The target is a DUF7508 domain-containing protein from Mycobacteriales.

Target sequence: MSIFMTKPWLKSSADELRSVPVSTGVYEIADADGTVIDIGFAGALEPFGLRSKLVTLADEYAIDGMQFRYEEHVQYQSRYTELVLAHRSRHGVLPAKVAERGEVFRGRLSIDG

Starting nanobody, numbered sequentially rather than by an antibody scheme: QVQLQESGGGLVQPGGSLRLSCAASGFTFSKYVMYWVRQAPEKGLEWVSTITRRKGYTYYADSVKGRFTVSRDNAKNTLYLQMNSLKPEDAAQYYCAKYVIGYGGYSSVYRGQGTQVTVSS

The two are predicted to dock like this:
């Protein structure tokens, strides 16, 4: 059972960004090499959901070959935390943009016994 | 402090045109993605258009595509919305908006008082 996002990566072209739904959800952003640099969410207070968030981030980050993917999700805060923790568990570090924001994520150590 | 002042609204017949302006101050206008949104009575905010800072790409709601054109003049710190072929459904208070993306998915939205567009036969 995978807790990672399995959606296909999309180019950050204007056409692809125009297809992003106006809904709540979570997203991942990667550079051209496929390295995940950001994980985040578009919640109920986001003016136009995932679309406005991703359009704005693509413009602000200005990374050549930037890729993105998303999940529409009503429980976006819970899903966001899950994705961040899963990423850290797999890679040992937070995505760069997540780390820059200074949020603390604590995993739980489970020991069978 | 961020200030946005919309103008150019008014009364127009169906099929008519209006050009809205938004004068911006208190921030470096050219560094931000800008939005037009609208609100009709007893309805929530509706996204109308977005224009990016980089390359000036434009995005439109399906309901206005082909009829509205967003543009910006960074030297004048001004955002525009050219509205053609206006329909009664377009009647609303129109706002320009800037928002600041926060950590995760949290954002702050700044908008002005708006300008009223009324479309009547």
């Amino acid at each position: 059972m995978s807790i990672f996002m399995t959606k296909p990566w999309l180019k950050s072209s204007a056409d692809e960004l125009r297809s992003v739904p106006v809904s709540t959800g979570v997203y991942e952003i990667a550079d051209a090499d496929g390295t995940v640099i950001d994980i985040g969410f578009a919640g109920a207070l986001e003016p136009f959901g995932l679309r406005s968030k991703l359009v704005t981030l693509a413009d602000e980050y200005a990374i050549d070959g930037m890729q993105f993917r998303y999940e529409e999700h009503v429980q976006y805060q819970s899903r966001y935390t899950e994705l961040v923790l899963a990423h850290r568990s797999r890679h040992g570090v937070l995505p760069a943009k997540v780390a820059e924001r200074g949020e603390v994520f604590r995993g739980r150590l489970s020991i069978d016994g | 402090q961020v200030q946005l002042q919309e103008s150019g609204g008014g009364l127009v017949q169906p099929g008519g045109s209006l050009r809205l302006s938004c004068a911006a101050s208190g921030f470096t206008f050219s560094k931000y993605v800008m939005y037009w949104v609208r609100q009709a009575p007893e309805k929530g905010l509706e996204w109308v258009s977005t224009i990016t800072r980089r390359k000036g790409y434009t995005y439109y709601a399906d309901s206005v595509k082909g009829r509205f054109t967003v543009s910006r003049d960074n030297a004048k710190n001004t955002l525009y919305l050219q509205m053609n072929s206006l329909k009664p459904e377009d009647a609303a208070q129109y706002y320009c908006a800037k928002y600041v993306i926060g950590y995760g998915g949290y954002s702050s939205v700044y908008r002005g008082q708006g300008t009223q567009v009324t479309v009547s036969s």

All structures and binding outcomes here are computed predictions, and none has been checked by experiment.

## Mutant 1: positions 52 and 101

With T52->Y + I101->R, the binder was predicted to bind far less readily than the starting design, which remained the reference. In CDR2, T52 had rested against target D59, while I101 in CDR3 lay across target K53, T56 and L57. The mutant could not be placed reliably. Crowding by tyrosine and a positive charge beside target K53 are both plausible causes.

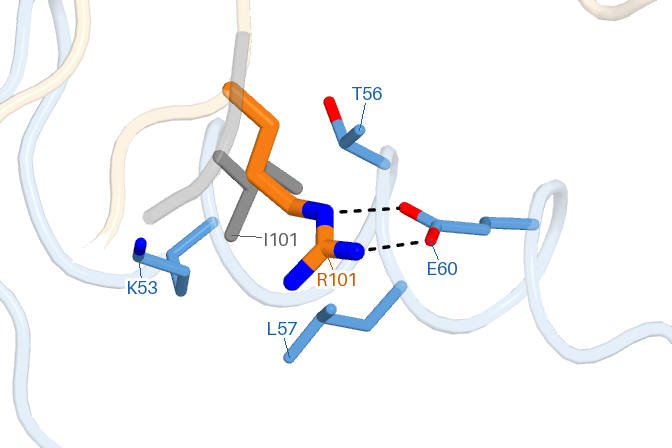
I101->R, with the old side chain in gray, the new one in orange and target K53, T56, L57 and E60 in blue. Dashes in these pictures mark polar contacts in a single prediction; a bond that most other predictions lack is treated as absent in the text.

## Mutant 2: position 107

The S107->K variant was predicted to bind much worse. The small CDR3 serine had hydrogen-bonded to target E46 and K53. Lysine might have paired with the glutamate, but no dependable pose emerged, perhaps because it was too long for the site or was repelled by the target's lysine.

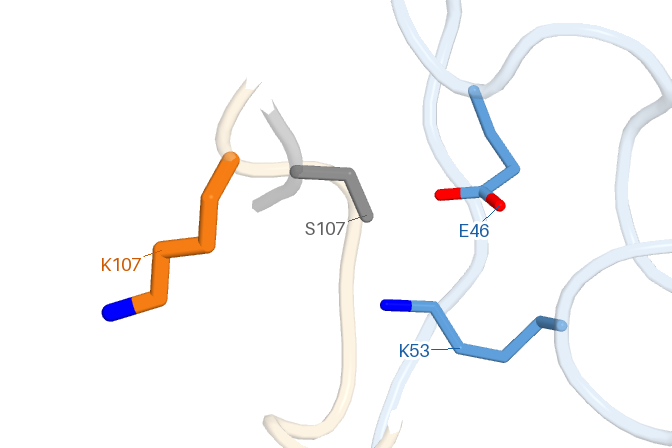
S107->K, laid onto the reference pose beside target E46 and K53.

## Mutant 3: positions 59 and 101

Against the target, Y59->W + I101->Q performed worse than the reference in the prediction. Binder Y59 had covered target A14, R18 and V55. Tryptophan asked for more room there, while glutamine made the hydrophobic contact at binder position 101 polar. Either could have hurt, and the pose was too uncertain to tell.

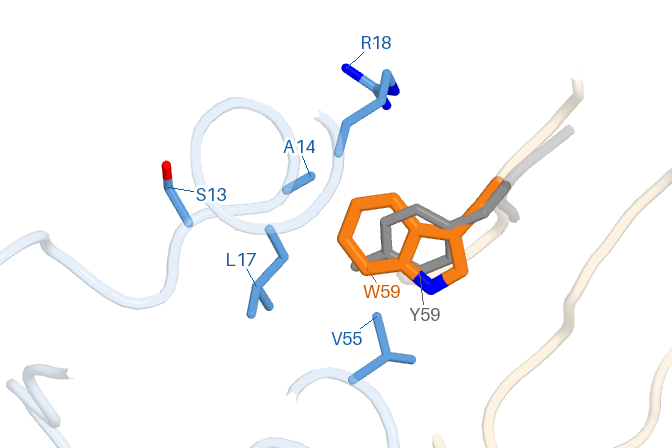
Y59->W among target S13, A14, L17, R18 and V55.

## Mutant 4: positions 99 and 105

Carrying Y99->N + G105->M, the binder was expected to bind much less readily. In CDR3, Y99 had hydrogen-bonded to target E46 and packed against it and target S52 and T56, while G105 only grazed target F41 and K53. No convincing pose was found. Asparagine probably lacked the tyrosine's reach and surface, though methionine may also have disturbed the loop.

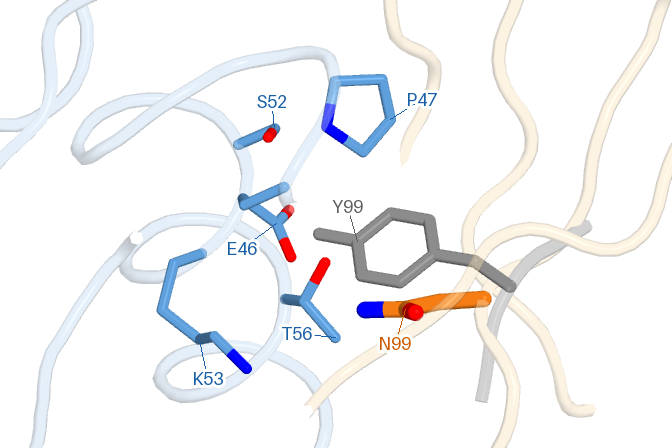
Y99->N with target E46, P47, S52, K53 and T56.

## Mutant 5: positions 58 and 109

The T58->Q + V109->I variant was predicted to bind about as well as the reference and was not kept. Binder residue 58 held target R18 through its backbone, which glutamine could do equally well. The larger I109 extended its contact from target P47 to F48, with no evident gain for the pair.

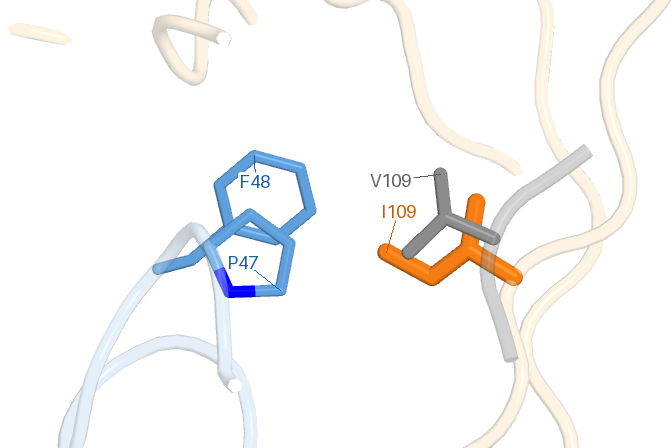
V109->I next to target P47 and F48.

## Mutant 6: position 103

In the model, Y103->P performed on par with the reference, which stayed unchanged. The CDR3 tyrosine had leaned on target R101, and proline made no lasting contact. At this stage the ring apparently contributed little.

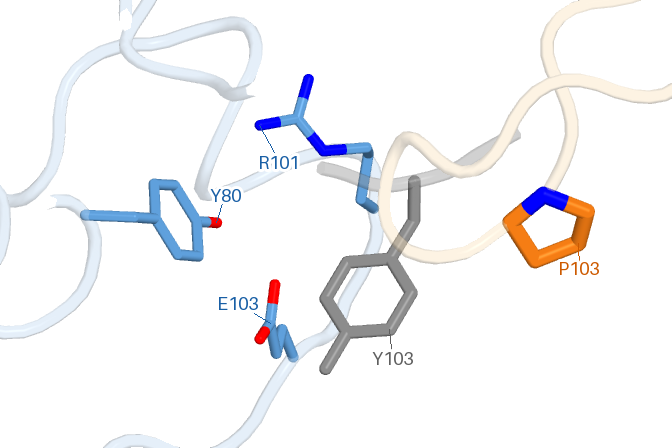
Y103->P near target Y80, R101 and E103.

## Mutant 7: position 104

With G104->P, the binder was predicted to bind more readily, and this became the reference. Glycine had only brushed target F41 and R101. Proline packed against target F41 and Y80, and its backbone hydrogen-bonded to the target's F41 backbone and to K53.

Its neighbours also engaged: the backbone of binder G102 bonded to target K53, and binder Y103 packed against target L57 and bonded to E60. Binder Y35 lost its hydrogen bonds to target S52 and T56, as did binder S107 to target K53. Proline restricts the backbone, so it may have held CDR3 in a shape that fits this surface.

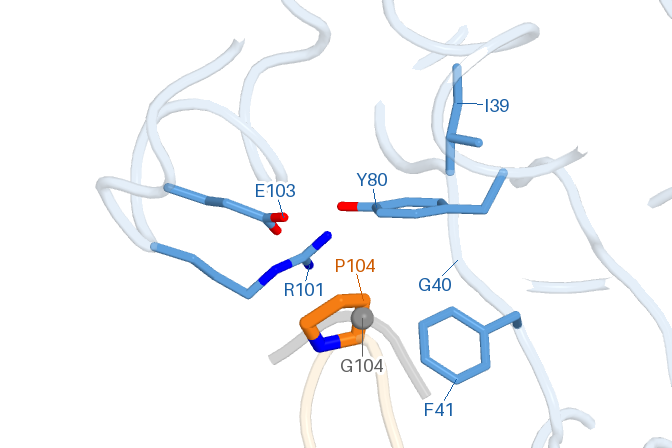
G104->P with target I39, G40, F41, Y80, R101 and E103.

## Mutant 8: positions 33 and 59

The V33->H + Y59->I variant was predicted to bind better, and both mutations were carried forward. In CDR1, histidine kept valine's packing against target T56 and D59 and added a hydrogen bond to target E60, a sensible match for this acidic stretch of helix. Isoleucine retained target V55 but gave up the tyrosine's contacts with target A14, L17 and R18.

Binder T52 and the K55 backbone gained hydrogen bonds to target D59, while binder R53 lost its salt bridge to that residue. This mutant alone could not apportion the benefit.

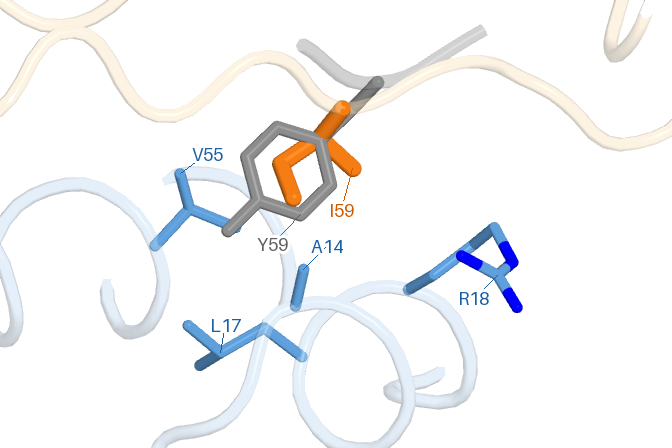
Y59->I beside target A14, L17, R18 and V55.

## Mutant 9: position 101

Against the target, I101->Y was computed to perform on par with the reference and was not adopted. Isoleucine had packed against target T56, whereas tyrosine merely skimmed target K53. The pose shifted and binder Y103 left target R101, so the ring seems to have been accommodated without adding anything.

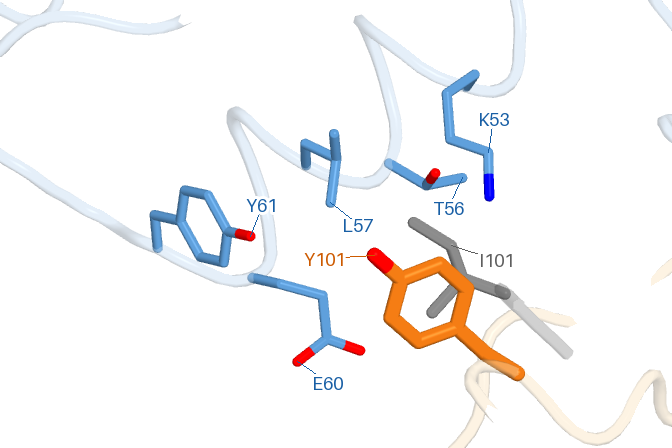
I101->Y with target K53, T56, L57, E60 and Y61.

## Mutant 10: positions 52 and 101

Given T52->R + I101->Y, the binder was predicted to bind far less readily, with no reliable pose. Since I101->Y alone had been tolerated, suspicion falls on the arginine or on the combination. Binder T52 had both touched and hydrogen-bonded to target D59, and that close fit probably mattered more than an opposite charge.

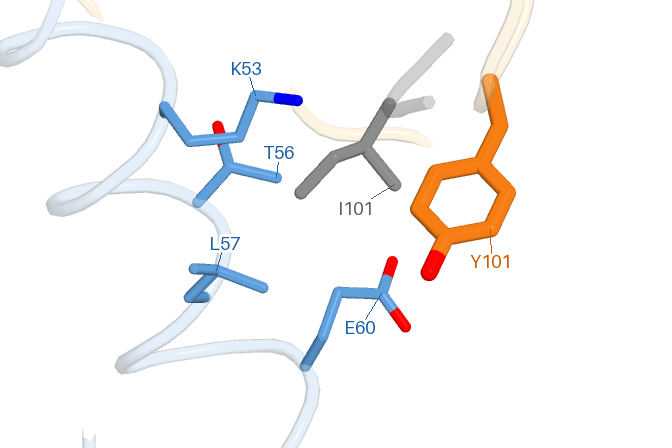
I101->Y, overlaid on the reference pose near target K53, T56, L57 and E60.

## Mutant 11: positions 52 and 57

The T52->H + Y57->N variant was predicted to bind much worse. Both original CDR2 residues had lain against target D59, and the mutant could not be positioned with confidence. Another larger residue at binder position 52 had fared badly, suggesting limited room, although losing the Y57 ring could also have been responsible.

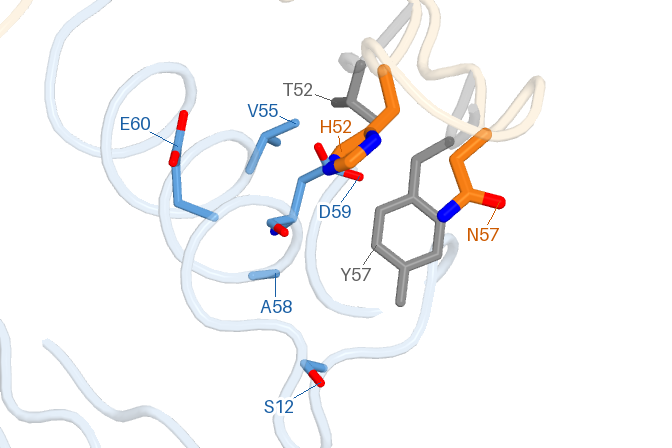
T52->H + Y57->N, superposed on the reference pose with target S12, V55, A58, D59 and E60.

## Mutant 12: positions 33 and 55

In the prediction, H33->V + K55->R performed worse than the reference. Valine touched only target T56, giving up histidine's contacts with target D59 and E60, and binder T52 lost its bond to target D59. R55 kept the backbone bond to target D59 and reached the backbone of target S12, while binder R53 regained its salt bridge to target D59. The result fits a useful role for H33 without isolating it.

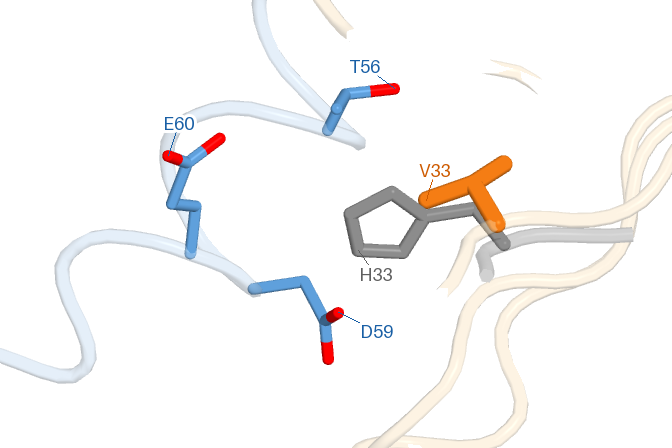
H33->V facing target T56, D59 and E60.

## Mutant 13: position 106

With Y106->I, the binder was expected to bind as before, and tyrosine was retained. In this reference Y106 had no persistent partner. Isoleucine found target L45, but that hydrophobic contact apparently counted for little.

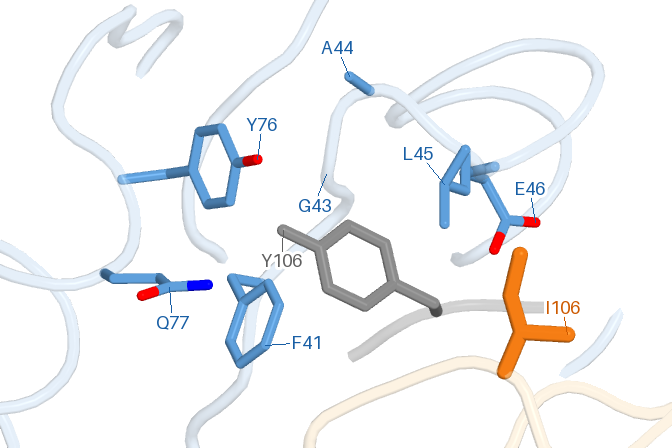
Y106->I near target F41, L45, E46, Y76 and Q77.

## Mutant 14: positions 53 and 57

The R53->L + Y57->W variant was predicted to bind better and became the reference. Where tyrosine had lain against target D59, tryptophan spread over target S13, A14, L17, V55 and A58, a largely nonpolar patch suited to a broad ring. Leucine gave up arginine's salt bridge to target E60 but kept the backbone bond to target D59.

Hydrogen bonds also returned between binder Y103 and target E60, and between binder S107 and target K53. The tryptophan's packing is an attractive explanation, but neither mutation was tested alone.

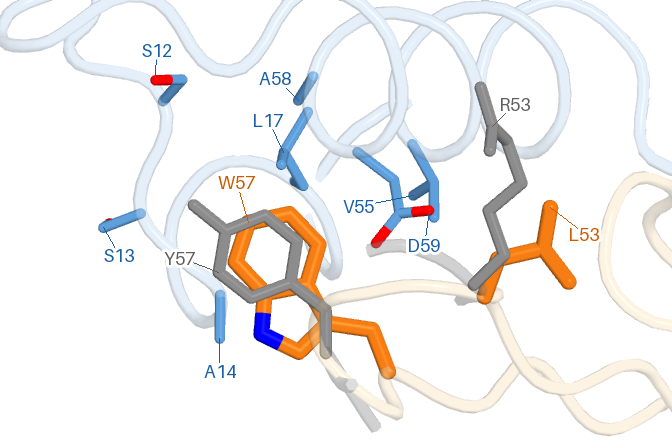
R53->L + Y57->W with target S13, A14, L17, V55, A58 and D59.

## Mutant 15: position 54

Against the target, R54->N was modelled as performing worse than the reference. Asparagine added hydrogen bonds to target D59 but lost arginine's bond to the target E60 backbone, and binder Y103 slipped off target Y61. The extra bonding seems not to have replaced arginine's reach or its charge beside these acidic residues.

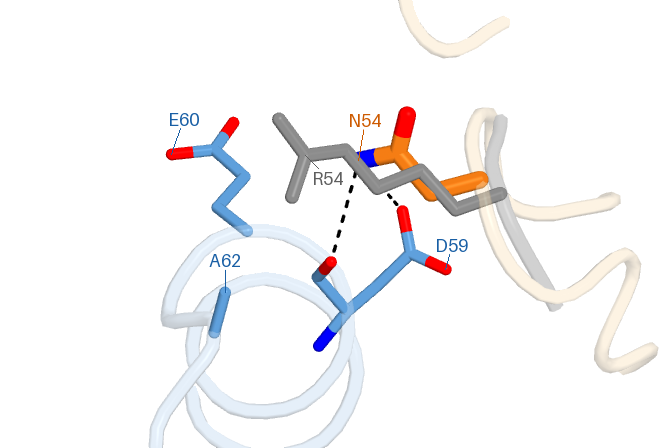
R54->N beside target D59, E60 and A62.

## Mutant 16: position 103

With Y103->D, the binder was predicted to bind far less readily. By now the tyrosine packed against target L57, Y61 and R101 and hydrogen-bonded to target E60. Aspartate kept only target R101, forming a salt bridge. Binder I101 also lost target L57, and the backbone of binder P104 lost its bonds to target Y27 and F41, suggesting that the ring had helped seat the surrounding loop.

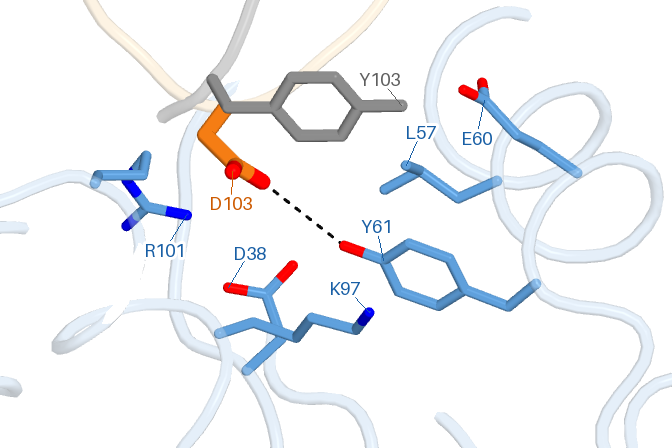
Y103->D among target D38, L57, E60, Y61, K97 and R101.

## Mutant 17: positions 55 and 109

The K55->R + V109->I variant was predicted to bind worse. Arginine simply kept lysine's backbone bond to target D59, and isoleucine picked up target P47. Elsewhere, binder P104 and S107 lost hydrogen bonds to target Y27 and K53, respectively. K55->R had again accompanied a decline, but the contacts at the mutated sites do not explain it.

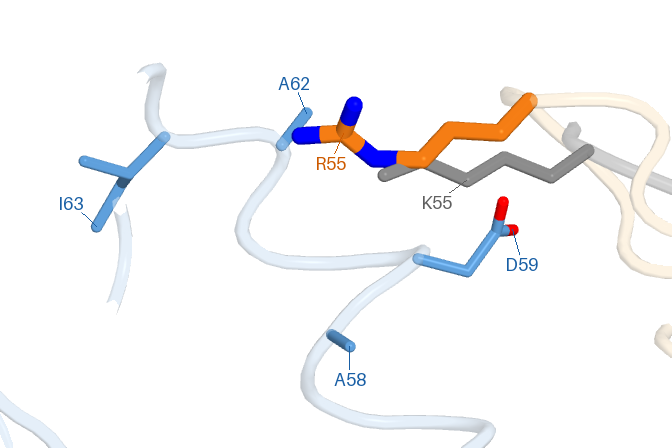
K55->R near target A58, D59, A62 and I63.

## Mutant 18: positions 53 and 103

In the model, L53->R + Y103->P performed far worse than the reference. Arginine restored the salt bridge to target E60, but proline held none of the tyrosine's contacts. Binder I101 came away from target K53 and L57, and binder G102 lost its bond to target K53.

Y103->P had been harmless in mutant 6, when the ring did little. It probably cost more now that the ring was well seated, although the arginine may share the blame.

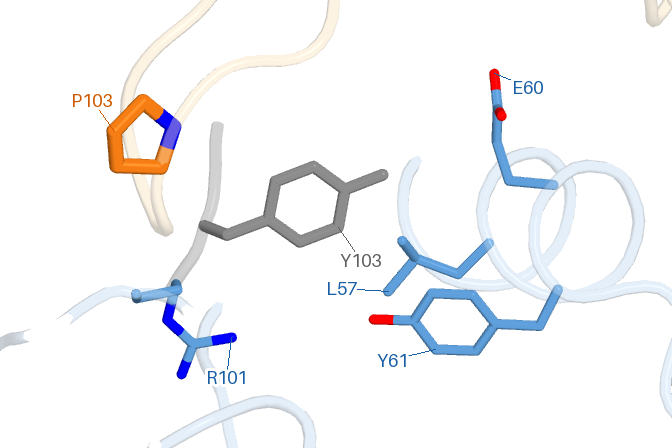
Y103->P with target L57, E60, Y61 and R101.

## Mutant 19: positions 54 and 105

Carrying R54->H + G105->Y, the binder was predicted to bind less readily. Histidine lay against target D59 and E60 but, like asparagine, missed the bond to the E60 backbone. Tyrosine packed against target F41 and bonded through its backbone to target K53. Meanwhile binder P104 lost its bonds to target Y27 and F41, and binder Y103 switched its hydrogen bond from target E60 to Y61. Either mutation could account for the decline.

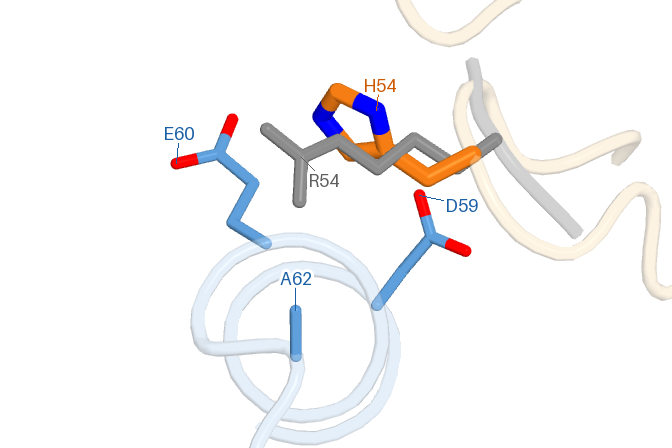
R54->H next to target D59, E60 and A62.

## The best design and what the target favors

Mutant 14 was the best overall, combining V33->H + R53->L + Y57->W + Y59->I + G104->P. It was predicted to bind far better than the starting design, with moderate confidence in the modelled interface.

Final sequence: QVQLQESGGGLVQPGGSLRLSCAASGFTFSKYHMYWVRQAPEKGLEWVSTITLRKGWTIYADSVKGRFTVSRDNAKNTLYLQMNSLKPEDAAQYYCAKYVIGYPGYSSVYRGQGTQVTVSS

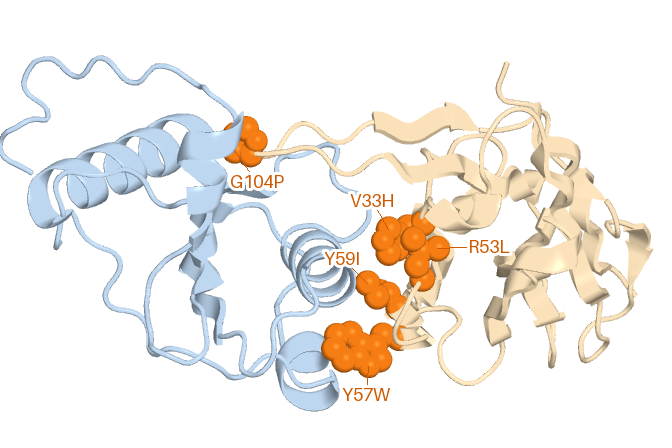
The final complex, with the target in pale blue, the binder in pale orange and the side chains that differ from the start as orange spheres.

The predictions favor a binder that surrounds target D59 and E60 with hydrogen bonds, using histidine at 33, a small threonine at 52, a long arginine at 54 and the backbone of residues 53 to 55. Alongside, they favor hydrophobic packing, with a broad ring at binder 57 over target A14, L17 and V55, isoleucine at binder 59, and binder Y35 and W47 against target P47 and F48. The evidence for positions 33, 52, 53, 57 and 59 comes from paired mutations.

In CDR3, they favor proline at 104 against target F41 and Y80 and, with it, tyrosine at 103 across target L57, Y61 and R101. Binder I101 supplies nonpolar packing, while binder Y99 and a small polar S107 bond to target E46.

The predictions argue against bulk at binder 52, lysine at 107, shorter residues at 54 and removing the seated ring at 103. More tentatively, they disfavor shrinking Y99, enlarging G105 and arginine at 55 or 101. A new salt bridge did not make up for lost packing and backbone hydrogen bonds.